The target is a NUDIX hydrolase.

Target sequence: MGASLDIVSRGPGIRTLPKRTHVQYAALCYRVRDGKVQILLITSRGRRRWTLPKGWPMQGRSPAKAAAREAWEEAGVKGLVDELCVGGYSYQKRSSNRPHMALVYPLEVVELDKKFPERRERKQRWVSPKRAAEMVDHPELAKLLLGFRPFSRKH

Starting minibinder: DNFHMSFPKEKGASVAEVIEQTKGVIAFIEDQLEARKGDKKKAKIRKQLRVYLGIMQDYLKYLEEKEAQ

Here is the predicted structure of the unmutated complex.
Amino acid sequence: MGASLDIVSRGPGIRTLPKRTHVQYAALCYRVRDGKVQILLITSRGRRRWTLPKGWPMQGRSPAKAAAREAWEEAGVKGLVDELCVGGYSYQKRSSNRPHMALVYPLEVVELDKKFPERRERKQRWVSPKRAAEMVDHPELAKLLLGFRPFSRKH
Amino acid sequence: DNFHMSFPKEKGASVAEVIEQTKGVIAFIEDQLEARKGDKKKAKIRKQLRVYLGIMQDYLKYLEEKEAQ
């Protein structure tokens, strides 16, 4: 029955919606250390490009909760996800001529699990917003990361 | 042409504020589509803009449902 729970529940990536949708949900995982923001980047599979954890919509989950689930599956991150996204960026997948857009949800990291589904498949780094913007390939994502300010608004 | 948008990134942004910003993004996309209406050379970008419009409209609907709770 333990194996049946894995089979019934299926691995986290197997239960995602079909990849022919046009939107993905990304988690901007962050923490504050000594008043400085750190952002978690991971490598994509395949080409090992630095990006955010992200994935397809999940039936029965809000967009933000889908992003949070992907953050755990891909990076072992648990935390507090905001249901309000901070922005989005367009991209095209090489294997498809279809336009895609990722909506980016901030996630304040509370805990880092040592065991998670993709721990052996992806590298990860904690970097400043400036460094994160330099590391990602998408200029639009870089702009979002560079401008990210998870502090209370003045007036 | 790539597309992006940003919303308030500070803690404490209200759902109502994000709704208004999202409506602004939708209006911007609609203006971009109108500007390219009938231009055969712009068919690809119009198709892309319609996809983004749908995504933003879905997001707006979600926000409006959240505000009503």

Every structure and binding outcome here is a computational prediction, and none comes from an assay.

The first round tries E10D, shortening a binder loop glutamate that rests against the target's Arg153. Would this variant outcompete the starting design, our reference? No, it is predicted to lose. It has no reliable modelled placement, so contacts cannot tell us why.

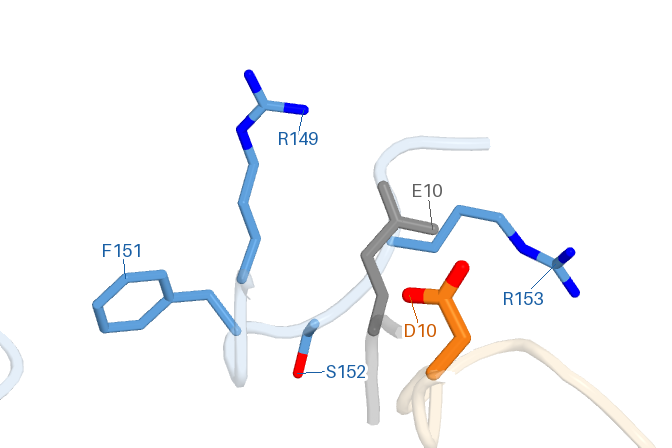
E10D laid onto the reference pose, with the old side chain in gray, the new one in orange, and target residues including Phe151 and Arg153 in blue. Throughout, dashed lines are the polar contacts of just the one model drawn; the description keeps to bonds found in a majority of the models.

K9F replaces a binder loop lysine lying against the target's Val86, Gly147 and Phe148. Would the binder hold on more firmly with this swap? Yes, far more firmly in the prediction, and it becomes the reference. Phe9 settles onto the target's Cys85 and Val86 and forms a backbone hydrogen bond with Val86, although the binder's Tyr62 and Lys66 let go of target Glu83. The ring probably suits this nonpolar patch and helps the backbones pair.

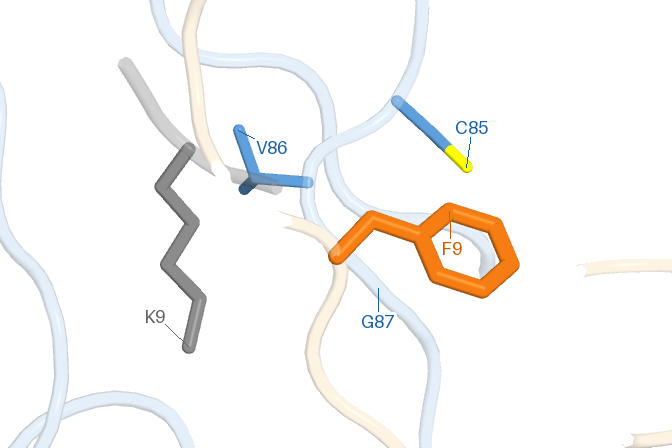
K9F beside target Cys85, Val86 and Gly87, with the old binder laid onto the new pose.

D1N removes the side-chain charge from the binder's first residue, which has no lasting contact with the target. Would skipping it mean missing a better binder? No, predicted binding is about the same, and the reference stays. Asn1 finds no regular partner either.

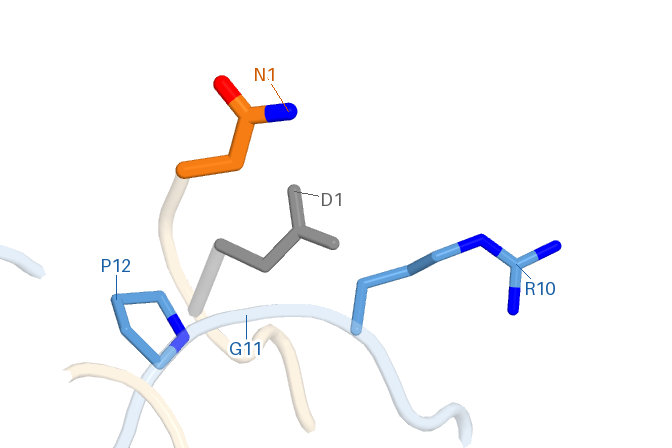
D1N with target Arg10, Gly11 and Pro12.

D1Y puts an aromatic ring at that same free tip. Is this variant a weaker or stronger partner? Much weaker, the prediction says. Tyr1 makes no stable contact, but the binder shifts and its Tyr52 loses a hydrogen bond to target Gln92. How the swap causes this is unclear.

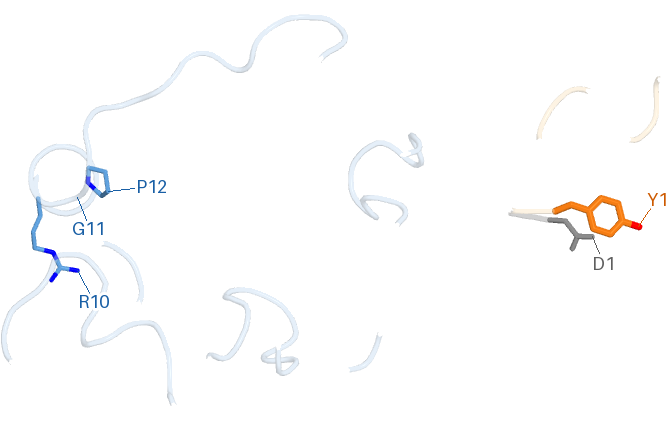
D1Y with target Arg10, Gly11 and Pro12.

Ile55, in the binder's second helix, nestles against the target's His22, Val23 and Met101. Does I55K help or harm? It harms predicted binding badly. The binder adopts a different pose, with Lys55 just grazing target Thr21, Tyr25 and Pro57. Burying a charge in the original, largely nonpolar site is probably too costly.

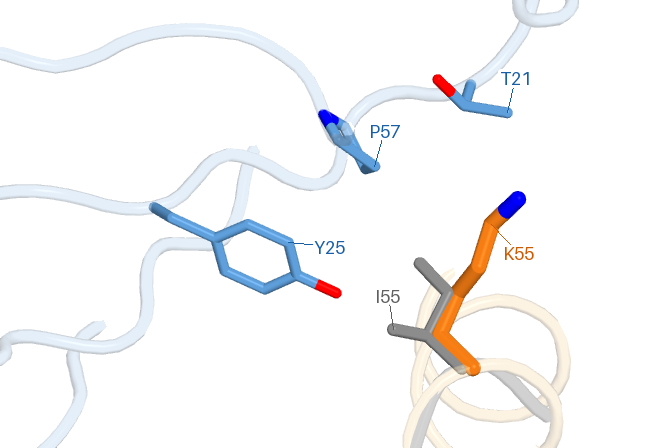
I55K near target Thr21, Tyr25 and Pro57, with the old binder laid onto the new pose.

D1Q+L63M changes the free tip and a second-helix leucine that brushes target Leu84. Is the interaction likely to be reinforced? No, it is expected to weaken. Gln1 stays unengaged and Met63 leans more fully on Leu84, while binder Tyr59 loses its hydrogen bond to the backbone of target Cys85. This round cannot separate the two swaps.

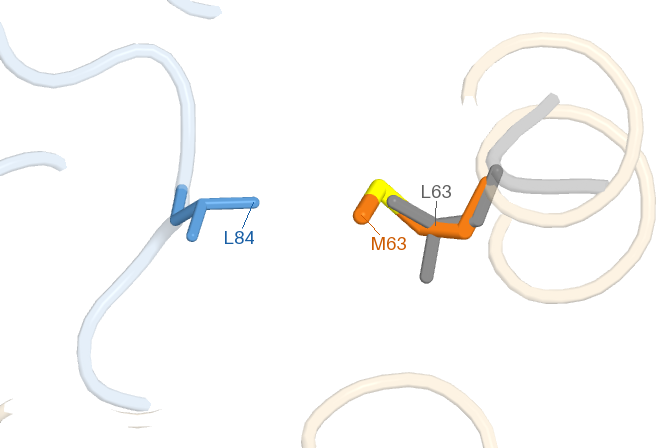
L63M, from D1Q+L63M, beside target Leu84.

F28M+L63M pairs the same swap near Leu84 with one at a first-helix phenylalanine that has no regular target contact. Would it outcompete the reference? Plausibly not; they are predicted to be evenly matched. Met28 stays off the target, Met63 again meets Leu84, and the Tyr59 bond again disappears. That loss alone therefore seems not to explain the previous decline.

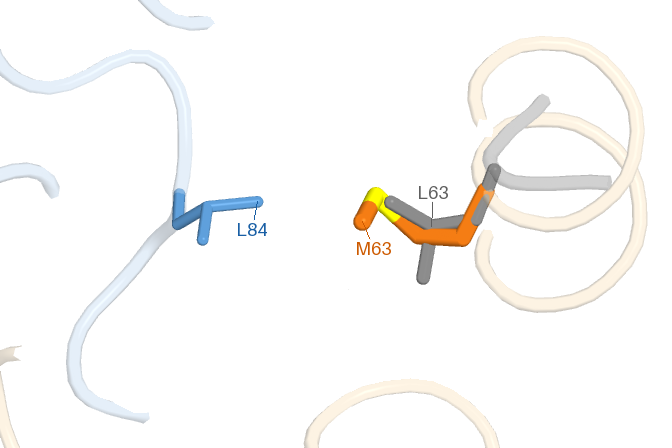
L63M, from F28M+L63M, beside target Leu84.

D1K+K44W alters the tip and a second-helix lysine that skims target Asn97. Would the binder grip more firmly? No, its modelled grip is far weaker. Lys1 finds no partner and Trp44 only grazes target Gln92, while the binder shifts and its Asn2 and Tyr52 lose hold of Gln92. This echoes D1Y, though either swap could be responsible.

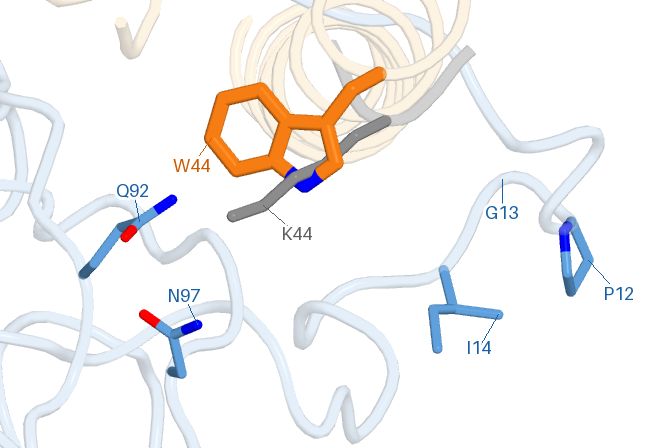
K44W with target residues including Gln92 and Asn97.

N2H+S6H changes a binder loop residue touching target Gln92 and a strand residue touching target Tyr89 and Glu140. If I drop this pair, do I miss a better binder? No, computed binding is about level. His2 hydrogen-bonds to Gln92, and His6 bonds to Glu140 and reaches target Lys143. Binder Tyr52 loses its own bond to Gln92, however, which may offset the gains.

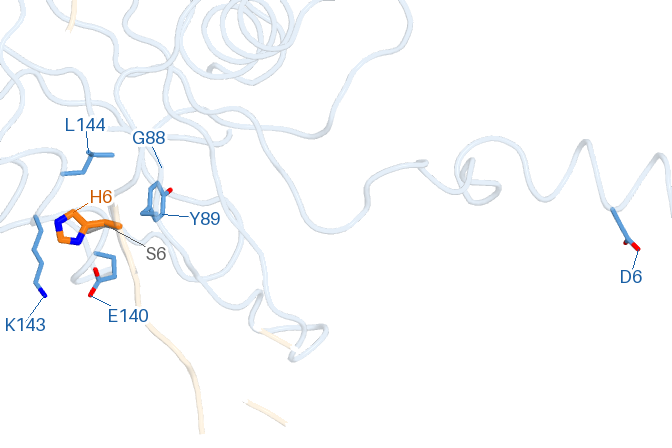
S6H with target residues including Tyr89, Glu140 and Lys143.

Phe7, on the binder's strand, covers the target's Gly87, Gly88 and Met101 and pairs with the Gly88 backbone. Is F7I a weaker or stronger partner? Weaker, as modelled. Ile7 keeps the backbone bond and Met101 but no longer covers the glycines. Lacking side chains, glycines leave an open surface that a broad ring probably fills better.

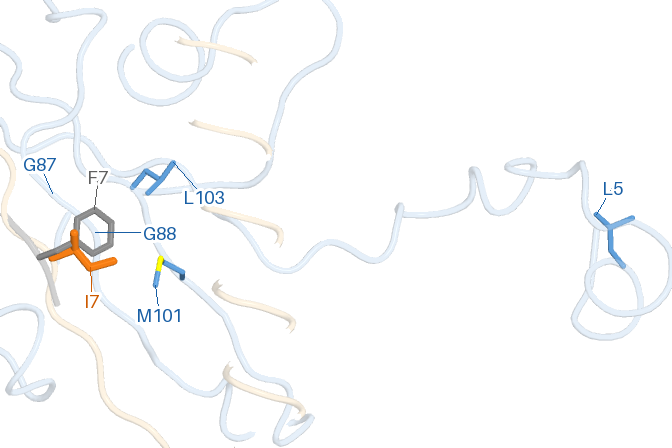
F7I with target residues including Gly87, Gly88 and Met101.

P8M+V18Q replaces a strand proline in light contact with target Val86, Gly87 and Leu144, and a first-helix valine resting on target Leu84. Does the pair help or harm? It helps predicted binding, and both swaps join K9F in the reference. Met8 lies against the target's Leu144, Gly147 and Phe148, while Gln18 keeps Leu84 and hydrogen-bonds to the backbone of target Cys85. The pose shifts, and the backbone of binder Ala13 bonds to target Arg153. Both nonpolar burial and the new bonds may contribute.

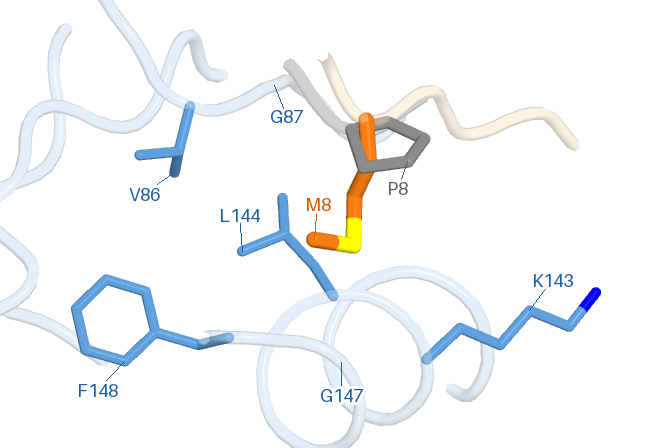
P8M with target residues including Leu144, Gly147 and Phe148.

I55V trims the helix residue now touching the target's His22, Val23, Met101 and Leu103. Is that likely to reinforce the interaction? No, it is predicted to stay much as it is, so Ile55 remains. Val55 loses His22 but keeps the others, suggesting that a slightly smaller nonpolar side chain is enough.

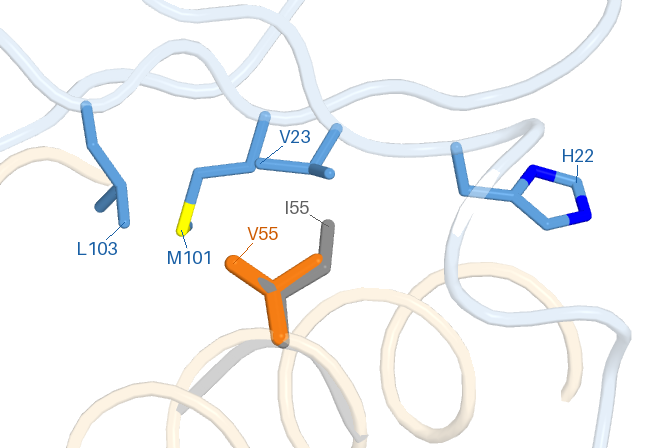
I55V among target His22, Val23, Met101 and Leu103, with the old binder laid onto the new pose.

F9Y+V51T changes the binder's ring on target Cys85 and Val86, and a second-helix valine on target His22 and Pro99. Would this variant beat the reference? Plausibly not; the predictions are about even, and the reference stands. Both new residues preserve those contacts, and Tyr9 also reaches target Gly87. Their similar shapes probably make the added hydroxyls tolerable.

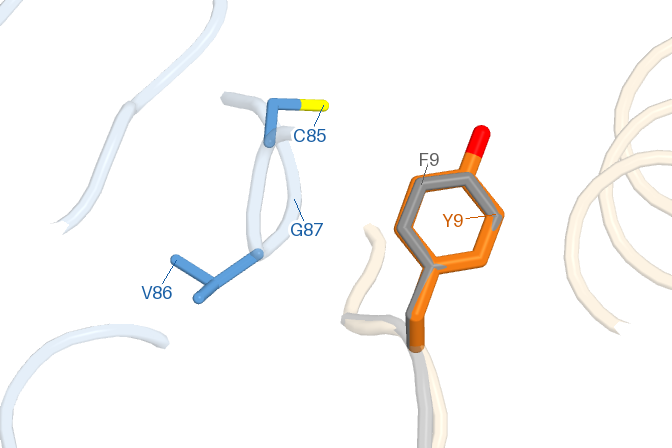
F9Y beside target Cys85, Val86 and Gly87, with the old binder laid onto the new pose.

H4R+F7N replaces a loop histidine touching target Glu140 and the strand ring now covering target Gly87, Gly88 and Leu103. Would the binder hold more tightly? No, it is predicted to hold far less tightly. No dependable pose emerges. Losing the ring is a reasonable suspect given F7I, but Arg4 may share the blame.

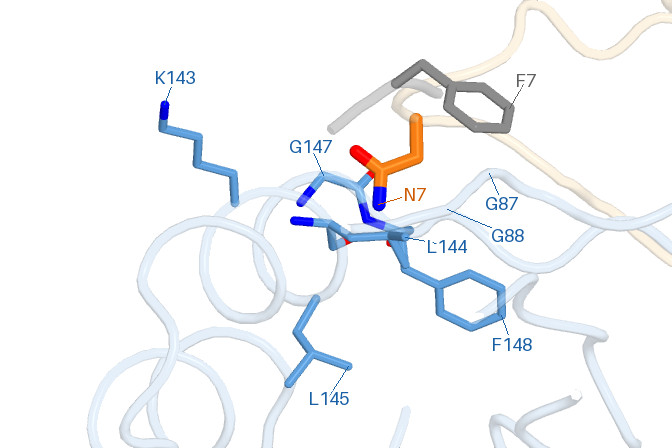
F7N laid onto the reference pose, with target residues including Gly87, Gly88 and Leu144.

Q18F replaces the binder glutamine that touches target Leu84 and bonds to the Cys85 backbone. Would leaving it out cost us a better binder? No, predicted binding declines. Phe18 still meets Leu84, but its side chain cannot make the hydrogen bond, and binder Ala13 loses its link to target Arg153. This suggests that the glutamine's amide does useful work.

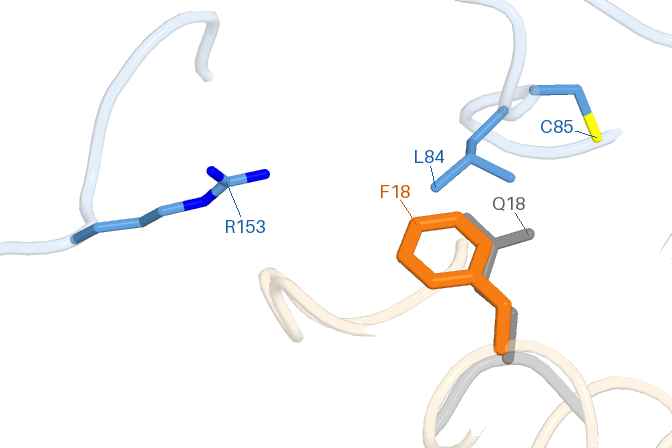
Q18F with target Leu84, Cys85 and Arg153.

F7L puts leucine in place of the ring over target Gly87, Gly88 and Leu103. Is the result a weaker or stronger partner? Far weaker, by prediction. Leu7 keeps the backbone bond to Gly88 but loses the ring's packing, and the pose shifts. As with isoleucine, being hydrophobic seems insufficient here.

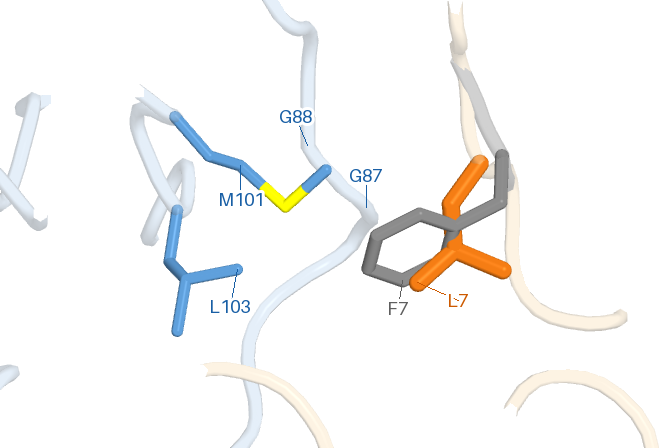
F7L with target Gly87, Gly88, Met101 and Leu103.

N2D+F9R introduces charges at two binder loop positions, one touching target Gln92 and the other target Cys85 and Val86. Does it help or harm? It greatly harms computed binding. Yet Asp2 keeps Gln92, and Arg9 retains the old contacts while adding a salt bridge to target Asp82 and a bond to the Cys85 backbone. The binder shifts and its Ala13 loses target Arg153, but the contacts do not readily explain so large a drop.

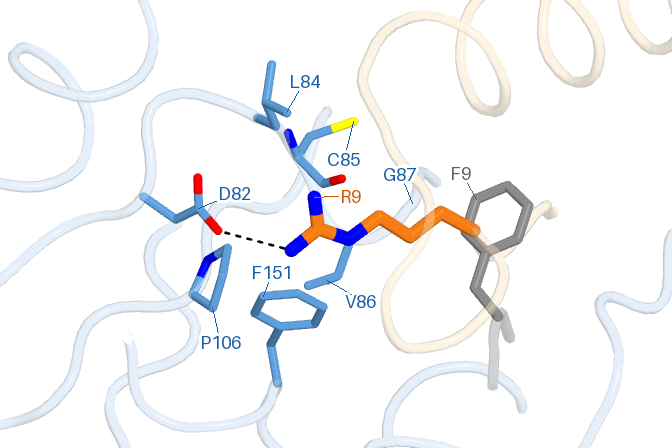
F9R with target residues including Asp82, Cys85 and Val86.

Met5, on the binder's strand, bonds through its backbone to target Ser90 and touches target Met101. Is M5I likely to reinforce the interaction? No, the predicted result is about the same, and the reference is kept. Ile5 loses Met101 but preserves the Ser90 bonds, so the backbone may matter most here.

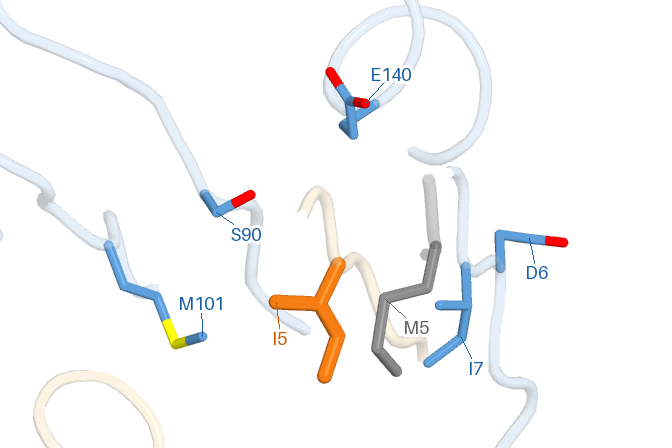
M5I with target residues including Ser90 and Met101.

The best design overall carries P8M+K9F+V18Q and is predicted to bind far better than the start, with a confidently modelled interface.

Final sequence: DNFHMSFMFEKGASVAEQIEQTKGVIAFIEDQLEARKGDKKKAKIRKQLRVYLGIMQDYLKYLEEKEAQ

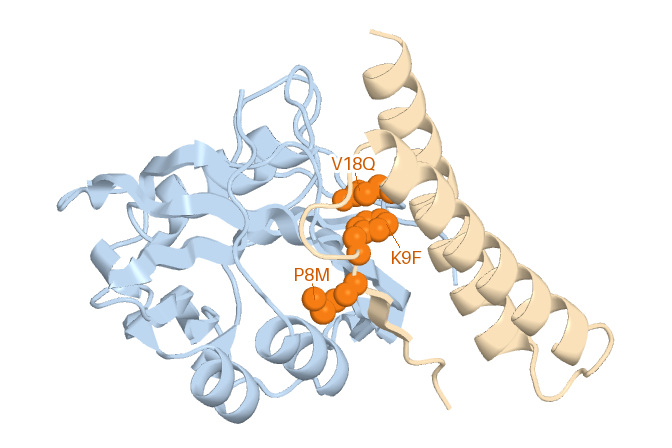
The final complex, with the target in pale blue, the binder in pale orange, and the side chains from P8M+K9F+V18Q as orange spheres.

The predictions favor a binder whose residues 5, 7 and 9 pair, backbone to backbone, with the target's Ser90, Gly88 and Val86. Along that stretch, they favor phenylalanine at 7 to cover the glycines and an aromatic ring at 9 against Cys85 and Val86. Methionine at 8, reaching the target's Leu144 and Phe148, works well together with glutamine at 18, which bonds to the Cys85 backbone. On the binder's second helix, position 55 suits isoleucine or valine, flanked by Tyr52 and Tyr59, which contact the target but are never swapped.

The predictions argue against replacing the ring at 7, putting lysine at 55 or phenylalanine at 18, shortening Glu10, or placing tyrosine at the seemingly idle first position. A positive charge at 9 also looks unfavorable, although arginine is tried only alongside another swap. Extra polar contacts alone do not promise better predicted binding: this target seems to prefer backbone pairing supported by nonpolar side chains that match its shape.